# Substitutions in a minibinder against a DUF2461 domain-containing protein

The starting design is a 68-residue minibinder that lays its first helix across a β-sheet and the adjoining loops of a DUF2461 domain-containing protein, with its fourth strand alongside. All structures and changes in binding described here come from calculation, and none has been measured.

Target sequence: MENFELTAAEAAIAGSPDIILLKNRVMEKVVGLLGEVHRGLEAADSHVRFPFREEWLKPSAKISRGEQYRQLPWVMLDFPRYFSGKEAFAFRTMFWWGHYFICTLHLGGSVKAAFRDALVGSHEALAGNGFQVYLGDDPWEHDFEGGNYKPIGSISLADWSVVTDRYDFLKIAKPFTLSQWGEVKNEVVAAYATLLVLLNSKAG

Starting binder: MFYTFEDQFDRAIFQFLGQDFDDLEAMREFFVENGLNAEVGDGYVEFWSPESDLAYKVDENNDFYFFR

The two are predicted to dock like this:
Amino acid sequence: MENFELTAAEAAIAGSPDIILLKNRVMEKVVGLLGEVHRGLEAADSHVRFPFREEWLKPSAKISRGEQYRQLPWVMLDFPRYFSGKEAFAFRTMFWWGHYFICTLHLGGSVKAAFRDALVGSHEALAGNGFQVYLGDDPWEHDFEGGNYKPIGSISLADWSVVTDRYDFLKIAKPFTLSQWGEVKNEVVAAYATLLVLLNSKAG
Amino acid sequence: MFYTFEDQFDRAIFQFLGQDFDDLEAMREFFVENGLNAEVGDGYVEFWSPESDLAYKVDENNDFYFFR
Repeated sequence: MENFELTAAEAAIAGSPDIILLKNRVMEKVVGLLGEVHRGLEAADSHVRFPFREEWLKPSAKISRGEQYRQLPWVMLDFPRYFSGKEAFAFRTMFWWGHYFICTLHLGGSVKAAFRDALVGSHEALAGNGFQVYLGDDPWEHDFEGGNYKPIGSISLADWSVVTDRYDFLKIAKPFTLSQWGEVKNEVVAAYATLLVLLNSKAG
Repeated sequence: MFYTFEDQFDRAIFQFLGQDFDDLEAMREFFVENGLNAEVGDGYVEFWSPESDLAYKVDENNDFYFFR
């Protein structure tokens, strides 16, 4: 059944440009904020000292946006942004309207294999820093609330090595509520810096 | 793999964002390889599911627009 009558709330929105103009301003602020995140990632000591392969940093940072992820706007910063076939060394920072900011380390293929021992050996640090791991089979899923993420602290060391070895990719993420808006740049940069320190650690 | 048609689009979009393409035709080929229909327009690629009337466009700036 189609009902074309507006509710009072719908009529208030349709009759006013202000909500759209404010939404546009918020989106522009997010784009700028993710630009600041990018500069923070580049400037982090752990980034400067990390032994990147040349091709992993060759792609420039990229800020992209869309209006319809599960019907809601989003903005994504990709830096580093190395994806080639199954190979991946990428750090993705996403804003999803009404939901969260989330940053995700995405390792795939031989890149993931190269860091496998460092990741397994980093269980306590990953757990202690509030990181979660993606348990699903789709490297391109980005719905953190879909139930396919688990706190690494809730996973035993034995199970952590199984999870780490299960697929040819691994995604490790840390979400931030929108109430953390004033801190999110520093928190994302800190999460990135921590992950790079752990990837560069000797396997335990 | 149990995804809605909207999930199929979202997965393709997020994979697309991680990559660089030489031109619109390379973009079109990417979506076709991901099981979608796609056509090059003037400054954009339109793509849609074979099983849905939902469509998206991506322009030369990688901005995504939802269309029906």

From the binder's helix, Phe14, Ile13 and Leu17 gather around target Trp74. Salt bridges lie around them: binder Asp7 and Asp10 pair with target Arg70, binder Arg11 with target Asp138, and binder Asp20 with target Arg81. Each variant is made from, and compared with, the working design, meaning the best one so far.

## The helix and the loop that follows

The first substitution, p.Phe14Leu, replaces a helix residue that nestles among target Tyr69, Trp74, Met76, Met94 and His142 and hydrogen-bonds through its backbone to Arg92. It is predicted to be severely damaging, and Phe14 stays. The variant cannot be placed reliably on the target, so there are no new contacts to read. Leucine is probably too small, and the wrong shape, to replace a flat ring among aromatic and methionine side chains.

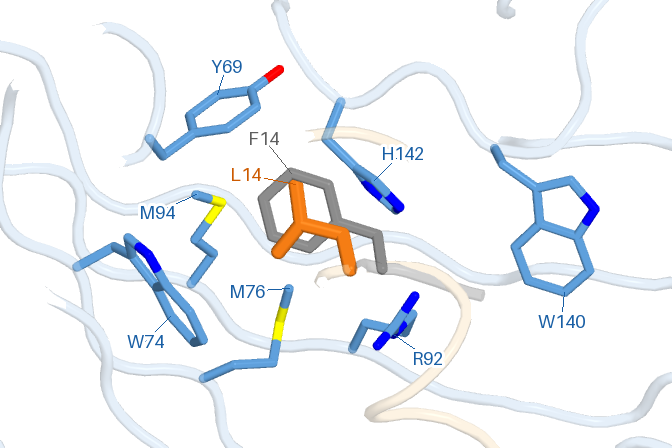
The site of p.Phe14Leu, with the old side chain gray, the new one orange, and target residues including Tyr69, Trp74, Met76 and Met94 blue. The close-ups each come from a single predicted structure, whose polar contacts are dashed; the text goes by what most predictions agree on, which may be fewer bonds.

Next, p.Leu17Ala in the helix comes with p.Gln19Leu in the following loop. Both original residues make backbone hydrogen bonds to target Lys62, and Leu17 also leans on target Ser64 and Trp74. The pair scores above the start and becomes the working design. Both bonds survive, Ala17 gives up the packing, and Leu19 meets target Phe83. On the binder's fourth strand, Asn62 gains contact with target Ser64 and a main-chain hydrogen bond to target Arg65, which binder Asp63 now touches too. Less bulk at 17 may let that strand approach, though this variant cannot divide the credit.

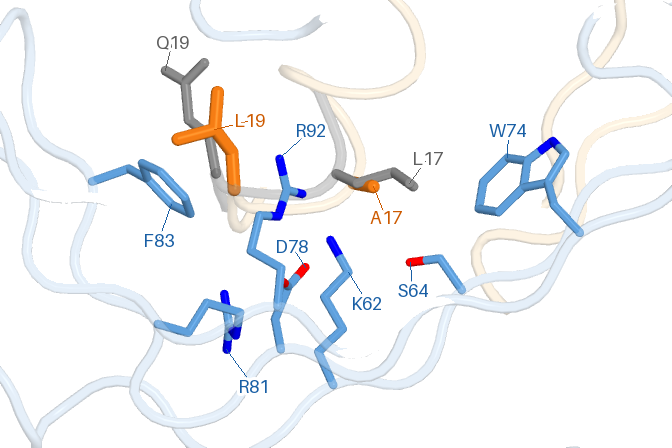
The substitutions p.Leu17Ala and p.Gln19Leu, near target Lys62, Ser64, Trp74 and Phe83.

## The fourth strand beside target Arg65

In p.Asp63Thr, the residue replaced is that strand aspartate resting against target Arg65. The calculation favors the change, and it is carried forward. Threonine touches the same arginine, so the contacts do not explain the gain. Its β-branched side chain suits an extended backbone and may steady the strand.

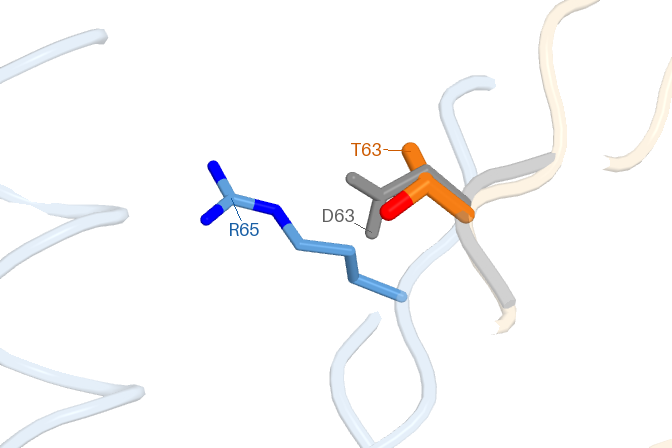
The substitution p.Asp63Thr beside target Arg65.

## The amino terminus and early helix

One variant combines p.Met1His with p.Asp10Tyr. Met1 only grazes target Asp137, while Asp10 lies against target Tyr69 and forms a salt bridge with Arg70. Predicted binding is essentially unchanged, and neither substitution is kept. His1 remains peripheral. Tyr10 contacts target Tyr69 and Arg70 and hydrogen-bonds to the latter's backbone, while binder Tyr56 gains a bond to the backbone of target Gln68. These contacts may simply offset the lost ion pair.

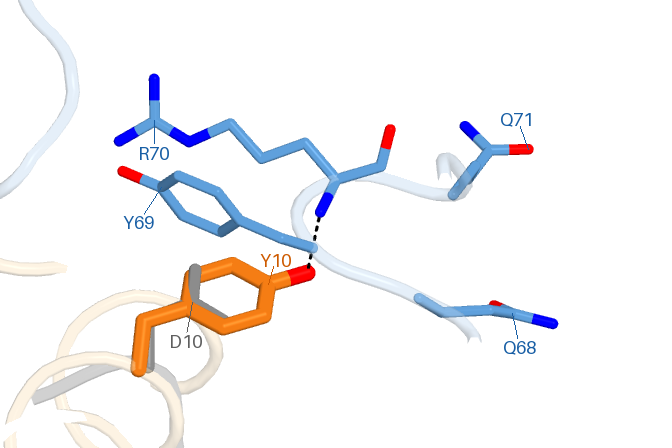
The substitution p.Asp10Tyr, with target Gln68, Tyr69, Arg70 and Gln71.

The neighboring p.Phe9Ile alters a helix residue with no persistent target contact. This variant outperforms the working design in silico and replaces it. Ile9 likewise finds no lasting partner, and the salt bridge from binder Asp10 to target Arg70 drops out, so the interface offers no explanation. Better packing within the binder is one possibility.

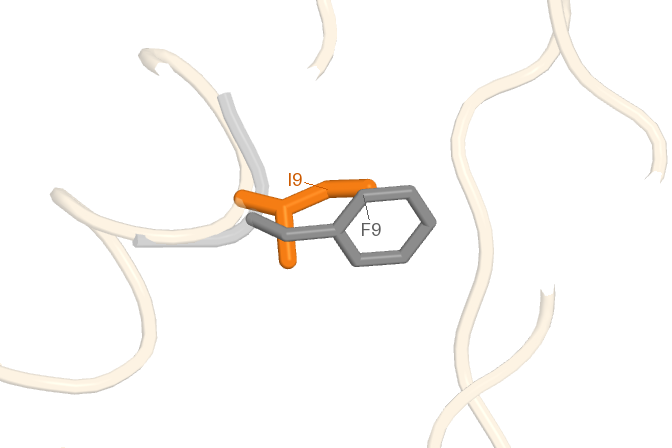
The substitution p.Phe9Ile, with no target residue near enough to draw.

## The fourth strand and the loop at Asp20

The substitutions p.Asp20Glu and p.Phe64His arrive together. Binder Asp20 bridges to target Lys62 and Arg81, while binder Phe64 pairs its main chain with target Arg65 and Glu67 and sets its ring against Trp74. The variant scores far below the working design and is dropped. Glu20 keeps only the Arg81 bridge, and His64 merely brushes target Arg65. Binder Asn62 loses its hold on target Ser64 and Arg65, although binder Ala17 gains a backbone bond to target Lys62. A more polar ring at 64 plausibly loosens the strand, but the longer acid at 20 may share the blame.

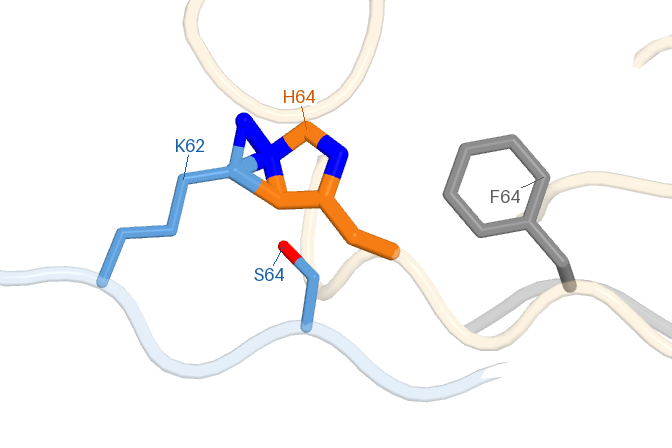
The substitution p.Phe64His, with the old binder laid onto the new pose, near target Lys62 and Ser64.

One step along the strand, p.Tyr65Thr replaces a tyrosine lying against target Glu67. The calculation is indifferent, so Tyr65 remains. Threonine makes the same contact, which suggests that the ring is dispensable.

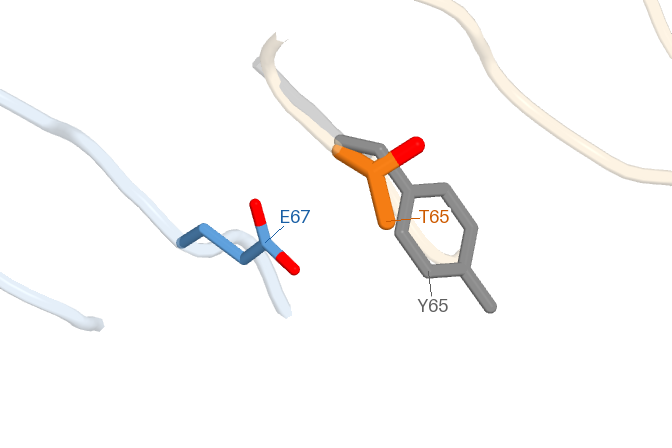
The substitution p.Tyr65Thr beside target Glu67.

Farther along, p.Phe67Leu changes a residue that has no consistent partner on the target. It is predicted to be advantageous and joins the working design. Leu67 has no such partner either, leaving the gain unexplained by contacts; the effect may lie in the binder's own fold.

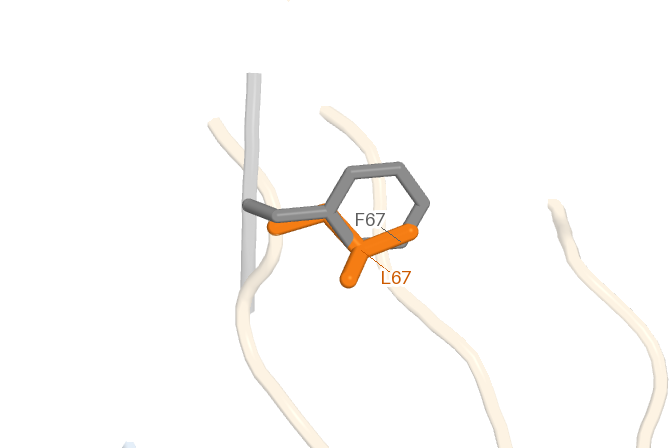
The substitution p.Phe67Leu, with no target residue within drawing distance.

With p.Asn62Ile, the strand exchanges an asparagine that touches and hydrogen-bonds to target Ser64 and pairs its main chain with Arg65. The variant underperforms in silico and is set aside. Ile62 preserves the packing and main-chain bond, and binder Ala17 gains a backbone bond to target Lys62, but the hydrogen bond to Ser64 is gone. The serine hydroxyl probably prefers a polar neighbor.

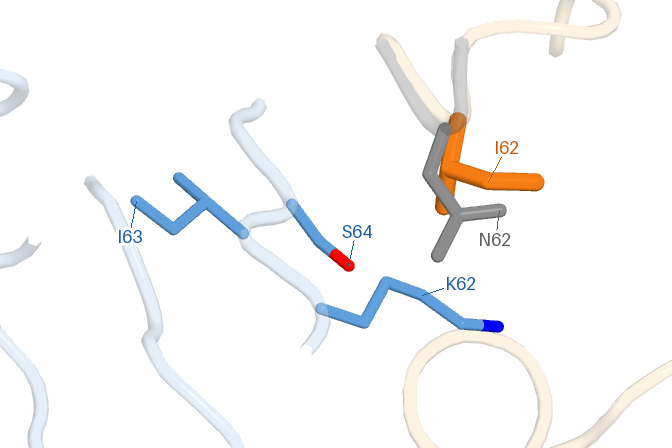
The substitution p.Asn62Ile, with target Lys62, Ile63 and Ser64.

## Where the helix meets the target sheet

Another pair is p.Ala17Arg with p.Phe64Met. Ala17 lightly touches target Lys62, Ser64, Asp78 and Arg92, and binder Phe64 has its main-chain pairing and its contact with target Trp74. The calculation strongly disfavors the combination, which is discarded. No dependable binding pose emerges. Arginine may be too large for this space and repelled by target Lys62 and Arg92, despite the nearby Asp78, but losing the ring at 64 could also be responsible.

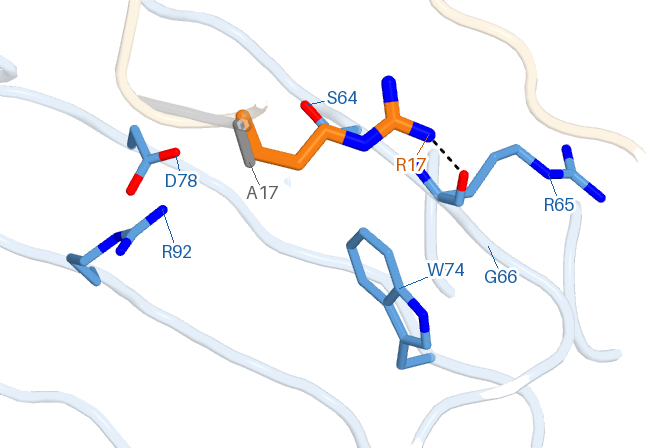
The substitution p.Ala17Arg, near target Ser64, Trp74, Asp78 and Arg92.

On its own, p.Ala17Pro replaces the same lightly engaged alanine. It is predicted to diminish binding sharply, and alanine stays. Pro17 touches target Ser64 and makes a backbone bond to Lys62, while binder Leu19 loses target Phe83. Proline lacks an amide hydrogen and constrains the backbone, so it probably distorts the end of the helix and shifts the following loop.

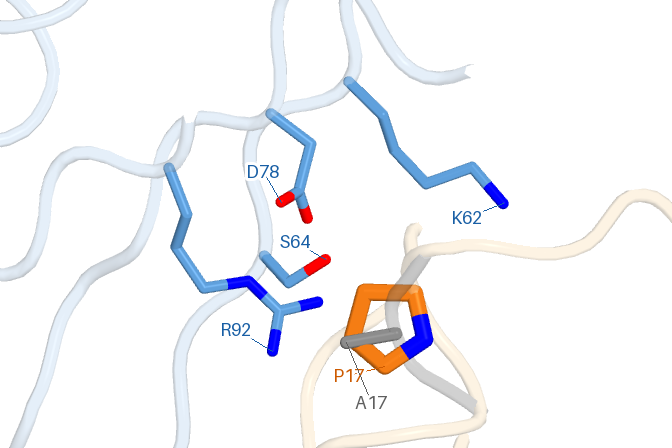
The substitution p.Ala17Pro, with target Lys62, Ser64, Asp78 and Arg92.

Nearby in the helix, p.Gln15Glu puts a charge on a residue that rests against target Trp140. It scores about level with the working design and is not adopted. Glutamate, nearly identical in shape, keeps the contact, which apparently depends little on charge.

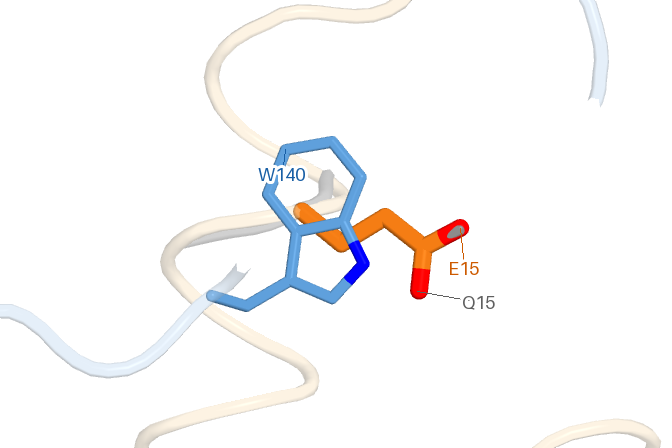
The substitution p.Gln15Glu beside target Trp140.

The substitution p.Ala17Leu restores the starting residue where alanine skims target Lys62, Ser64, Asp78 and Arg92. This variant scores below the working design, which keeps Ala17. Leucine contacts target Ser64, Trp74 and Met76 and makes a backbone bond to Lys62. Meanwhile the binder loses the Leu19 contact with target Phe83, the Asp20 bridge to target Lys62 and the Asn62 hydrogen bond to target Ser64. The larger side chain seems to gain local packing by propping its neighbors away. Taken together, the variants at 17 suggest a place for a small, helix-compatible residue.

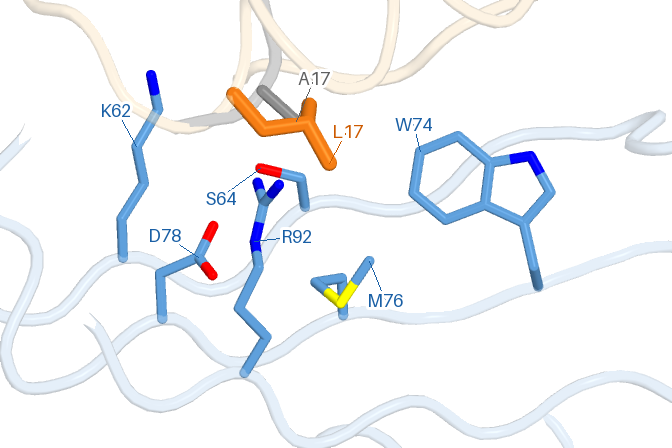
The substitution p.Ala17Leu, near target Lys62, Ser64, Trp74 and Met76.

## The target loops from Asp137 to Asn148

Here p.Met1His appears alone, with the terminal methionine now lying against target Asn148. It is predicted to be tolerated, without benefit, and Met1 is retained. Histidine makes only glancing contact with Asn148, so that interaction probably contributes little.

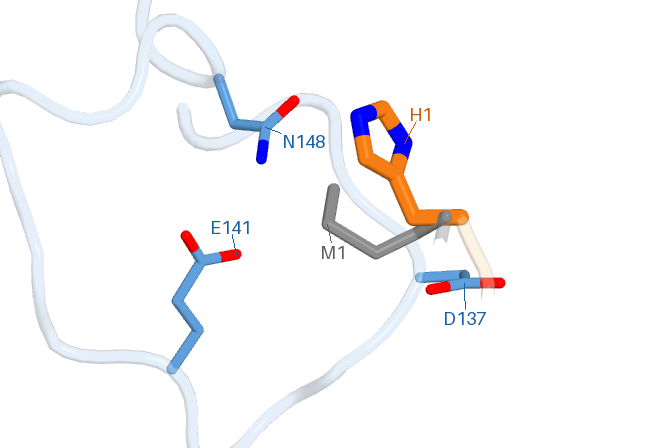
The substitution p.Met1His, with target Asp137, Glu141 and Asn148.

In the helix, p.Arg11Thr shortens a side chain that lies along target Asp138 and Trp140 and forms a salt bridge with the aspartate. The two designs perform about equally in silico, and Arg11 stays. Threonine touches both partners and hydrogen-bonds to Asp138, which may compensate for the lost salt bridge.

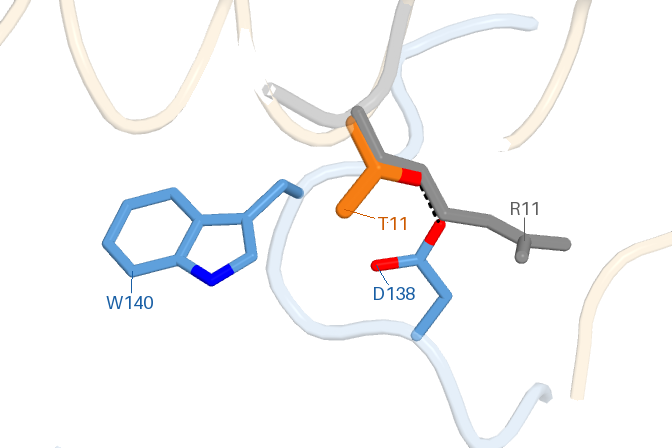
The substitution p.Arg11Thr, with target Asp138 and Trp140.

## The whole interface

The best design overall carries p.Phe9Ile, p.Leu17Ala, p.Gln19Leu, p.Asp63Thr and p.Phe67Leu. It scores far above the start, and its interface is predicted with confidence.

Final binder: MFYTFEDQIDRAIFQFAGLDFDDLEAMREFFVENGLNAEVGDGYVEFWSPESDLAYKVDENNTFYFLR

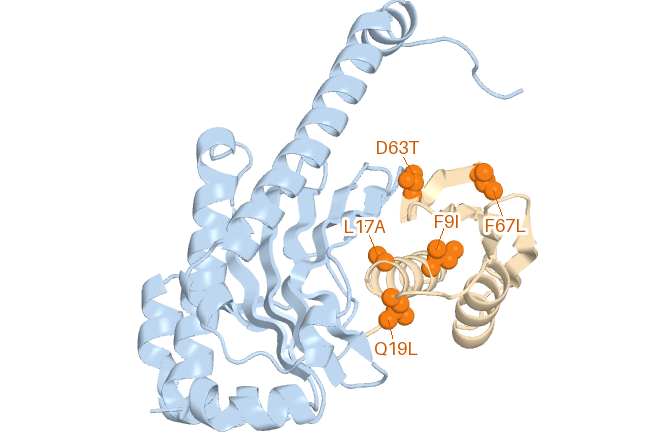
The final complex, with the target pale blue, the binder pale orange, and side chains that differ from the start as orange spheres.

The predictions favor a binder that combines an aromatic anchor on its helix with a strand paired to the target's backbone. Binder Phe14 sits among target Tyr69, Trp74, Met76, Met94 and His142, with binder Ile13 and Phe64 also against Trp74. Along the binder's strand, which pairs with target Arg65 and Glu67, the preferred arrangement is a hydrogen-bonding asparagine at 62, threonine at 63 and phenylalanine at 64, though 64 is never changed alone. A small alanine is favored at 17, accompanied by a hydrophobic Leu19 on target Phe83 and an acidic Asp20 bridging target Lys62 and Arg81; neither of those two is tested in isolation.

Away from direct contact, aliphatic residues score above phenylalanine at binder positions 9 and 67, while positions 1, 10, 11, 15 and 65 accept the alternatives tried. The calculations argue against replacing the ring at 14 with leucine, putting bulk or proline at 17, removing the polar side chain at 62 and, less certainly, giving up phenylalanine at 64.